Engineer: The target is amicyanin from Labrys, with this sequence: MRHRPITRASRCSAGLAAAAGAMLLLSGGMARAATIAITVSDLAFEPAVAEATVGDTIEWRNVDFVGHTATDRSGQWDVALPAGKTASIGMTTPGVMSYFCRFHPQMTGIIRVKPKL

The starting minibinder has this sequence: SKEELKEYVEELGNAIDNVEKVQGKKDEEARRKWREIRRIYRELERKAEEEGLRLVQRIKNIVSELYEKHPSRELKQLLSFLEAFMAFIRSQ

The predicted pose of the binder on its target:
């Protein structure tokens, strides 16, 4: 009779419930779509190589005083980046996407898009 | 192509507006140079196909003078755009 009360208190202890709850919350948060930030500064994409997963959003923030573009070399997308503004697209297809600014063709970047599990 | 040239002209106009606004009121010499830049830009809007390289070079020379007097990040970026524009024209 004495082992039941102690066993119930131990089974209800915060250690097991907290660990399970924390793992579930972290797993849920980690599985959600992310926004991948790229800063456009001094005629460069930072980072030059970005990692994403299908369903993620790519967000460029142009902090230069001149306009840029983020233009996919394969022609799938072409995003205007006005000076001081932010623009975004969603990633729907896995693959390695090479892109550039149409006004500065040597201004280049890569987005690696992993399939969604 | 003519569409690409038009795009460069439009973006140069936007860059001139953005940079002049941020430069603010420097002095009378700077204000005179910005008026000259805009005068040449209006000519560029009309004559880009025939005179583009010459007119862009003239704008670049004036922006270089502004930069030498008061170096700034925005003037350096405008110069870099003007260089890219000239390279584009020469590649046509």
């Amino acid at each position: 009779m004495r082992h039941r009360p102690i066993t119930r208190a131990s089974r209800c202890s915060a250690g097991l419930a907290a660990a399970a709850g924390a793992m579930l919350l972290l797993s849920g948060g980690m599985a959600r779509a992310a926004t991948i930030a790229i800063t456009v500064s001094d005629l460069a994409f930072e980072p030059a190589v970005a990692e994403a997963t299908v369903g993620d959003t790519i967000e460029w923030r142009n902090v230069d005083f001149v306009g840029h573009t983020a233009t996919d070399r394969s022609g799938q997308w072409d995003v205007a980046l006005p000076a001081g503004k932010t623009a975004s697209i969603g990633m729907t297809t896995p693959g390695v996407m090479s892109y550039f600014c149409r006004f500065h063709p040597q201004m280049t970047g890569i987005i690696r898009v992993k399939p969604k599990l | 192509s003519k569409e690409e040239l038009k795009e460069y002209v439009e973006e140069l106009g936007n860059a001139i507006d953005n940079v002049e606004k941020v430069q603010g009121k420097k002095d009378e010499e700077a204000r005179r140079k910005w008026r000259e830049i805009r005068r040449i830009y209006r000519e560029l809007e009309r004559k880009a196909e025939e005179e583009g390289l010459r007119l862009v070079q003239r704008i670049k020379n004036i922006v270089s003078e502004l930069y030498e007097k008061h170096p700034s990040r925005e003037l350096k970026q405008l110069l870099s755009f003007l260089e890219a524009f000239m390279a584009f024209i020469r590649s046509q």

All structures and binding effects discussed here are computed predictions, and none is a measurement.

The first candidate has tyrosine in place of Leu78, on the binder's third helix. How does it fare?

Analyst: It is disfavored by the calculation. Tyrosine only grazes the target's Val66, as leucine does, while the binder's Ala15 loses its contact with that valine. The larger ring may disturb the neighboring fit without adding anything of its own.

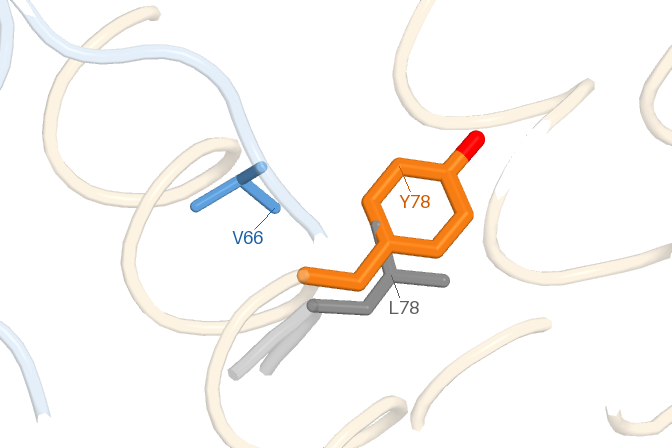
Tyrosine in place of binder Leu78, with the old side chain gray, the new one orange and target Val66 blue. Only one of the repeated predictions is pictured each time, with dashes for its possible hydrogen bonds; only those that persist from model to model count as bonds in the text.

Engineer: What about leucine in place of Gln77, next door?

Analyst: The modelled interaction gets much weaker. Glutamine lies against the target's Leu43, Asp64 and Val66, and hydrogen-bonds to Asp64 and the Phe65 backbone. Leucine's side chain cannot form those bonds, a plausible cause, though this candidate cannot be placed reliably on the target.

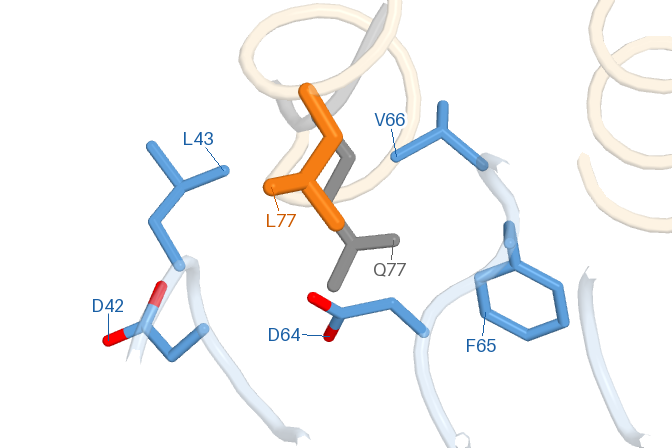
Leucine in place of binder Gln77, with target Leu43, Asp64, Phe65 and Val66.

Engineer: And lysine in place of Arg73 with arginine in place of Lys76, both on the third helix?

Analyst: The pair is predicted to stabilize the complex, so both mutations enter the working design. The contacts don't explain why: Arg73's salt bridge to the target's Asp42 disappears, and Lys73 and Arg76 merely brush that aspartate. The original Lys76 has no lasting target contact. Neither mutation can be credited alone.

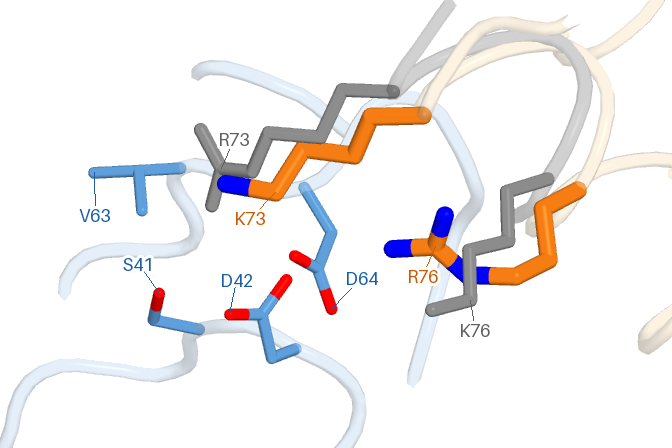
Lysine in place of binder Arg73 and arginine in place of Lys76, with target Asp42 and Asp64.

Engineer: Building on that, what does histidine in place of Glu7 do on the first helix?

Analyst: This candidate is predicted to bind more weakly. Histidine still rests against the target's Phe103 but lacks glutamate's negative charge, and the salt bridge to target Arg102 goes. The binder's Gln77 also loses contact with target Leu43.

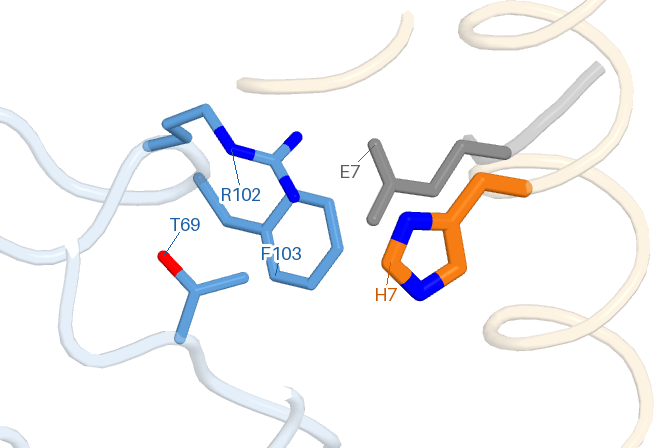
Histidine in place of binder Glu7, with target Arg102 and Phe103.

Engineer: How does arginine in place of Gln77 compare with the working design?

Analyst: It is strongly disfavored by the calculation, and no trustworthy bound arrangement emerges. Glutamine's amide can both donate and accept hydrogen bonds, whereas arginine's longer side chain only donates. It may therefore suit the target's loop at Asp64 and Phe65 poorly, despite the negative charge there.

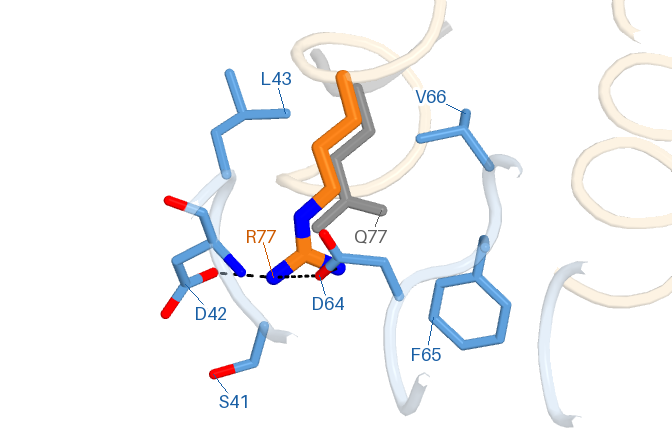
Arginine in place of binder Gln77, with target Leu43, Asp64, Phe65 and Val66.

Engineer: Suppose the binder has asparagine in place of Tyr8 on the first helix and tyrosine in place of Phe81 on the third.

Analyst: That is predicted to destabilize the complex greatly. Asn8 still meets the target's Phe103 but lacks Tyr8's hydrogen bond to the target's Arg102 backbone. Position 81 extends its reach from target Phe103 to Val66 and His104 as well. The lost bond may matter more, but the two effects aren't separated.

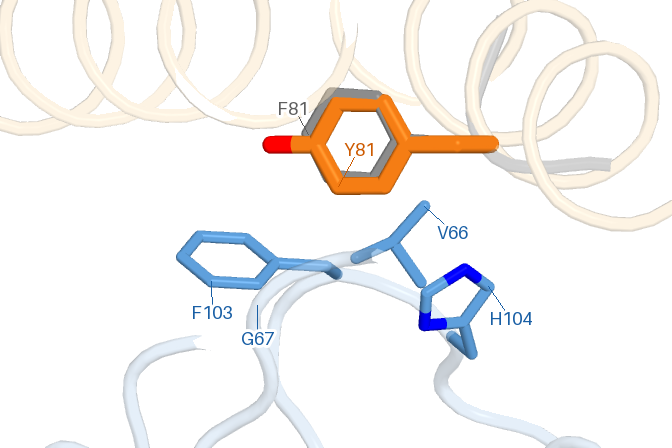
Tyrosine in place of binder Phe81, with the old binder laid onto the new pose and target Val66, Phe103 and His104 shown.

Engineer: What happens with glutamine in place of Glu7?

Analyst: The modelled interaction gets weaker. The salt bridge to target Arg102 becomes a hydrogen bond, and contact with target Phe103 goes. The binder also loses Asn18's bond to the target's Phe65 backbone and Gln77's contact with target Leu43. Since glutamine is nearly glutamate's shape, charge probably matters here.

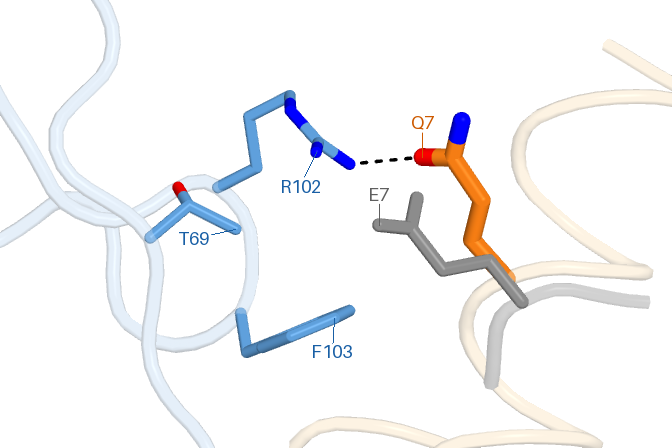
Glutamine in place of binder Glu7, with target Arg102 and Phe103.

Engineer: And threonine in place of Lys73, together with arginine in place of Gln77?

Analyst: This candidate is predicted to bind far more weakly. Its position on the target is too uncertain to describe new contacts. Lys73 only skims target Asp42, and arginine at 77 is already costly alone, so losing glutamine's hydrogen bonds could be explanation enough.

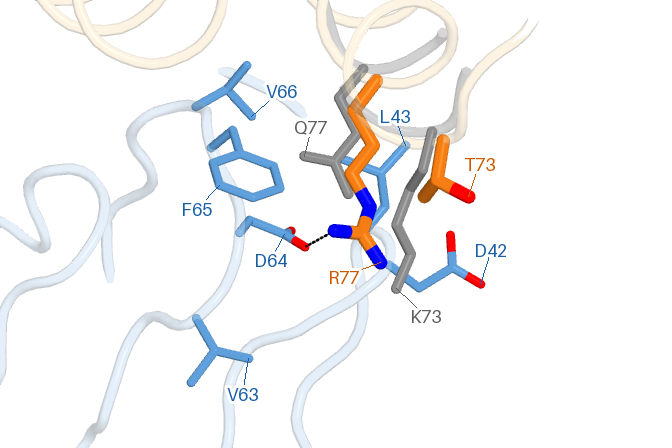
Threonine in place of binder Lys73 and arginine in place of Gln77, with target Asp42, Asp64 and Phe65.

Engineer: What if arginine in place of Gln77 comes with phenylalanine in place of Leu78?

Analyst: The calculation strongly disfavors that too, again with no dependable placement. Leu78 makes only faint contact with the target's Val66, and an aromatic ring there does not make up for replacing the glutamine.

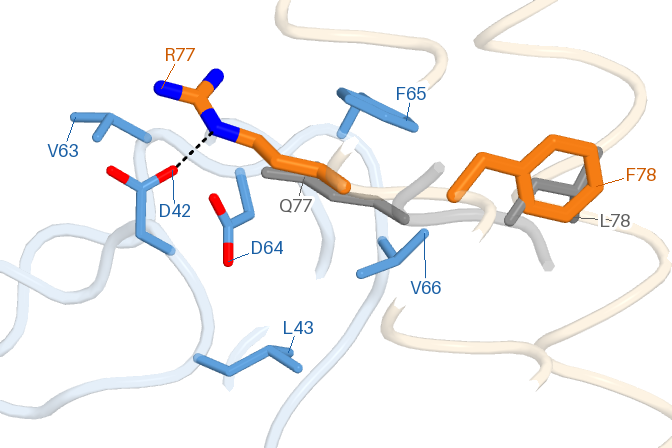
Arginine in place of binder Gln77 and phenylalanine in place of Leu78, with target Asp64, Phe65 and Val66.

Engineer: How about leucine in place of Tyr8, with asparagine in place of Glu74 on the third helix?

Analyst: The modelled interaction gets far weaker. Leu8 keeps contact with target Phe103, and Asn74 with target Phe65. However, tyrosine's hydrogen bond to the target's Arg102 backbone is gone, as is binder Gln77's contact with target Leu43. Either mutation could contribute.

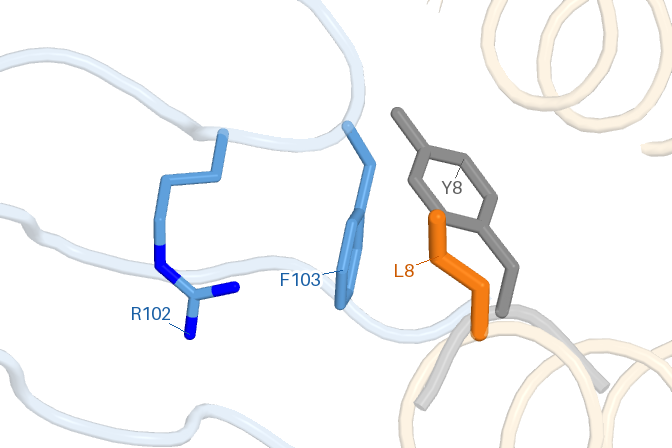
Leucine in place of binder Tyr8, with target Arg102 and Phe103.

Engineer: What comes of tyrosine in place of Lys73 and methionine in place of Gln77?

Analyst: Together they are predicted to destabilize the complex severely. Tyr73 engages the target more than lysine does, lying against Asp42 and Phe65 and hydrogen-bonding to Asp64 and the Asp42 backbone. Met77 retains contact with target Leu43 and Val66 but forfeits glutamine's hydrogen bonds, and binder Tyr8 loses its bond to target Arg102. The new bonds apparently don't substitute for the old.

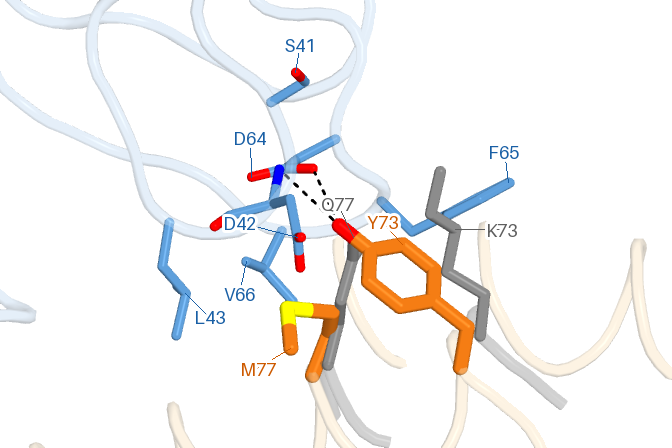
Tyrosine in place of binder Lys73 and methionine in place of Gln77, with target Asp42, Leu43, Asp64 and Phe65.

Engineer: And valine in place of Tyr8, by itself?

Analyst: It is predicted to bind much more weakly. Valine touches target Phe103 but cannot reproduce the hydrogen bond to the Arg102 backbone, and binder Gln77 slips off target Leu43. This isolates position 8 and suggests that a small nonpolar group cannot stand in for tyrosine's ring and hydroxyl.

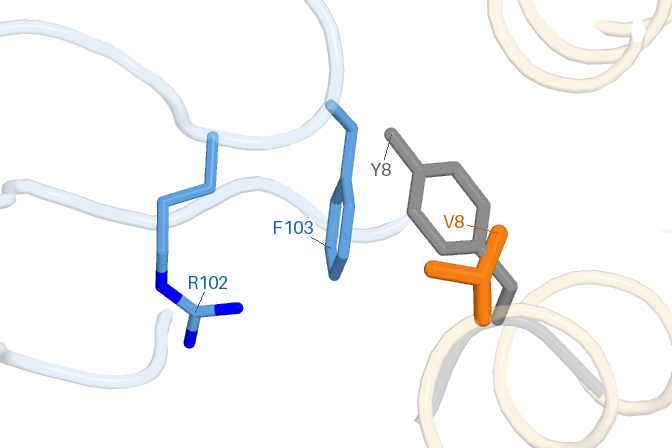
Valine in place of binder Tyr8, with target Arg102 and Phe103.

Engineer: What about tyrosine in place of Glu7, plus methionine in place of Ala84 on the third helix?

Analyst: The pair is heavily disfavored by the calculation. Met84 settles against the target's Phe103 and Pro105, where alanine only grazes Phe103 and His104. Tyr7 stays against that phenylalanine but gives up the salt bridge to target Arg102. That loss fits the other mutations at position 7, though the larger drop can't be assigned to either change.

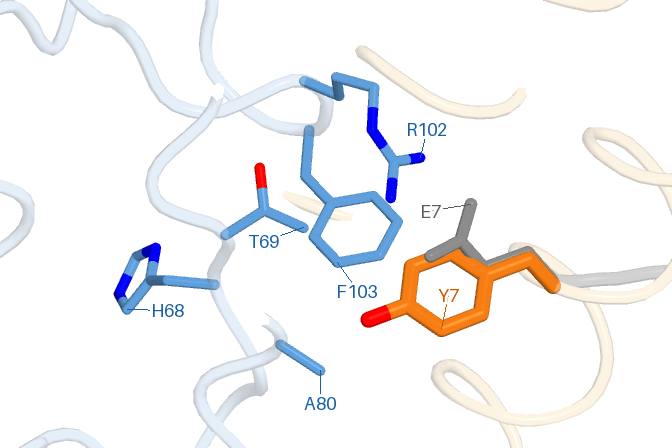
Tyrosine in place of binder Glu7, with target His68, Arg102 and Phe103.

Engineer: How does the binder fare with serine in place of Ala15, on the first helix, and phenylalanine in place of Glu74?

Analyst: The modelled interaction weakens sharply. Both positions keep their target partners, Val66 and Phe65 respectively. Binder Glu11 gains contact and a backbone hydrogen bond with target Gly67, but Asn18 loses its bond to target Phe65, and Gln77 its contact with target Leu43. The helices may sit less well, though which mutation is responsible is unclear.

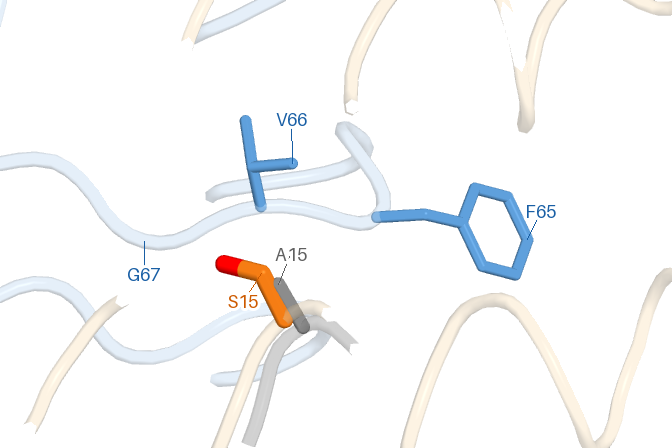
Serine in place of binder Ala15, with target Phe65, Val66 and Gly67.

Engineer: On the second helix, what do phenylalanine in place of Trp34 and glutamate in place of Arg39 do?

Analyst: Predicted binding is essentially unchanged, probably because neither position has a lasting contact with the target before or after. The working design takes up neither mutation.

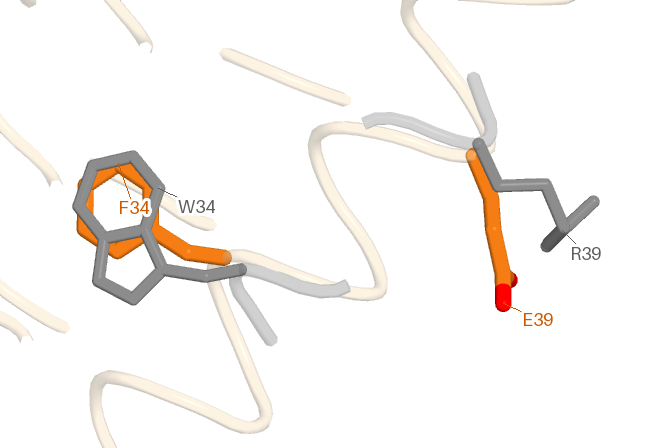
Phenylalanine in place of binder Trp34 and glutamate in place of Arg39, with no target residue near enough to draw.

Engineer: And alanine in place of Glu7?

Analyst: It is predicted to destabilize the complex. Alanine hardly reaches target Phe103 and cannot pair with Arg102. Binder Glu11 picks up the bond to target Gly67, while Gln77 loses touch with target Leu43. Every replacement for Glu7 removes the salt bridge, making that the likely common cause.

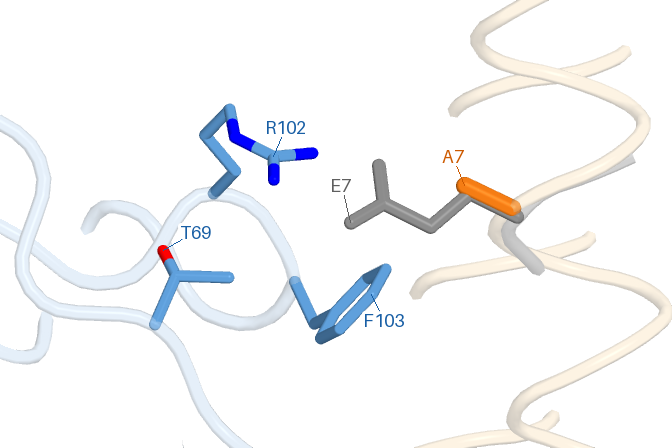
Alanine in place of binder Glu7, with target Arg102 and Phe103.

Engineer: What does phenylalanine in place of Gln77 give?

Analyst: The calculation disfavors it, though less severely than leucine or arginine. The ring lies against the target's Asp42, Leu43 and Val66, without glutamine's hydrogen bonds. The binder's Glu11 and Ala84 gain contacts with target Gly67 and Phe103, while its Ala15 and Glu74 lose theirs with target Val66 and Phe65. Nonpolar contact seems to compensate only partly.

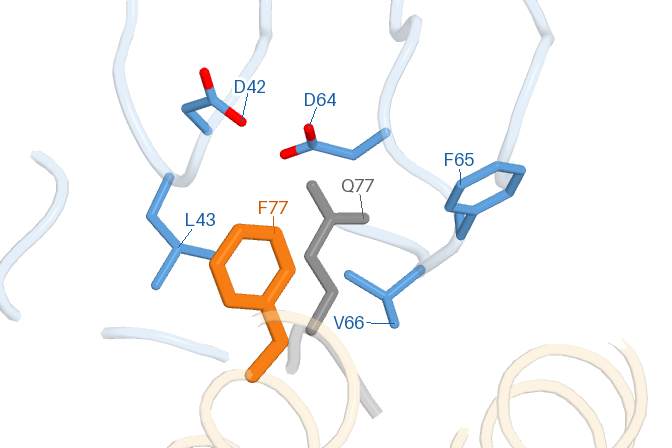
Phenylalanine in place of binder Gln77, with target Asp42, Leu43, Asp64 and Val66.

Engineer: How about tyrosine in place of Lys73 alone?

Analyst: It is predicted to bind more weakly. Where lysine just brushes target Asp42, tyrosine hydrogen-bonds to that residue's backbone and to target Asp64, and leans on Phe65, so the contacts don't explain the result. The drop is larger when methionine at 77 accompanies it, which again points to Gln77.

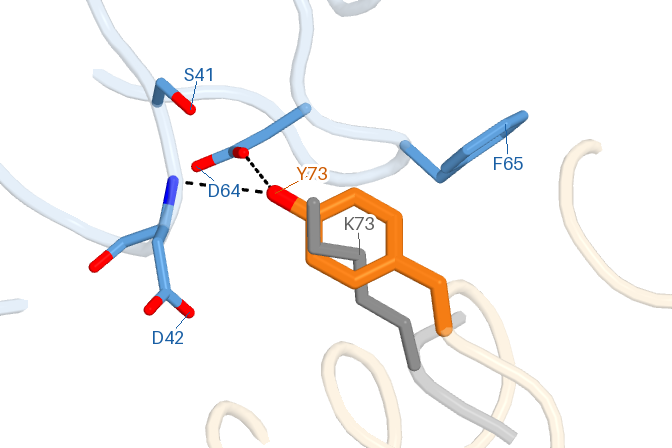
Tyrosine in place of binder Lys73, with target Asp42, Asp64 and Phe65.

Engineer: And methionine in place of Glu4, early in the first helix?

Analyst: The modelled interaction gets stronger, and the mutation joins the working design. Glu4 has no persistent target contact, whereas methionine rests against the target's Arg102 and Phe103. Binder Tyr8 now hydrogen-bonds to the backbone of target Phe103, and Glu11 to that of target Gly67. A flexible nonpolar chain plausibly suits the aromatic ring and arginine's hydrocarbon stem.

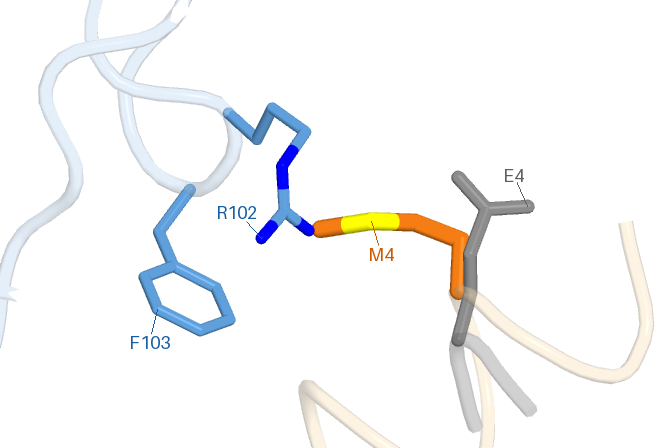
Methionine in place of binder Glu4, with target Arg102 and Phe103.

Engineer: Which design comes out best overall?

Analyst: The one with methionine in place of Glu4, lysine in place of Arg73 and arginine in place of Lys76. It is predicted to bind far more tightly than the start, with a confidently modelled interface.

Its sequence is: SKEMLKEYVEELGNAIDNVEKVQGKKDEEARRKWREIRRIYRELERKAEEEGLRLVQRIKNIVSELYEKHPSKELRQLLSFLEAFMAFIRSQ

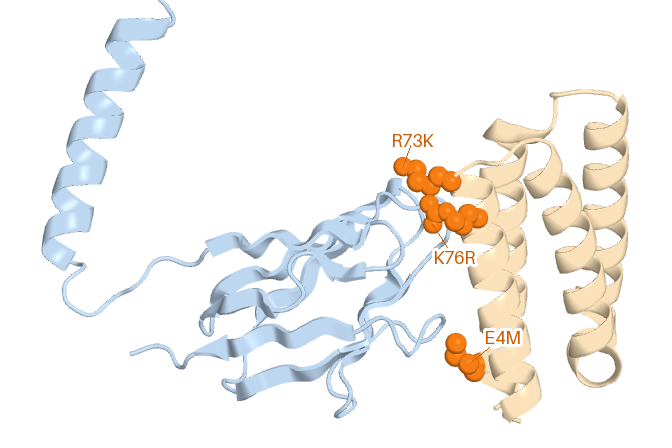
The whole final complex, with the target pale blue, the binder pale orange and side chains that differ from the start as orange spheres.

Engineer: So what does this target want from a binder?

Analyst: The predictions favor two helices meeting the target's loops with well-placed polar groups amid nonpolar contacts. At the target's Arg102 and Phe103, they favor methionine at binder position 4, negatively charged glutamate at 7 and tyrosine's ring and hydroxyl at 8. At the target's Asp64 and Phe65 backbone, they favor the hydrogen-bonding amide of binder Gln77.

The binder's Glu11, Ala15, Asn18, Val22, Glu74 and Phe81 complete the modelled interface, though none is varied alone. Its Lys73 and Arg76 are favored as a pair.

The predictions argue against removing the charge at 7, shrinking Tyr8, replacing Gln77 with nonpolar or positive side chains, and putting tyrosine at 73 or 78. Extra contacts alone do not ensure tighter predicted binding.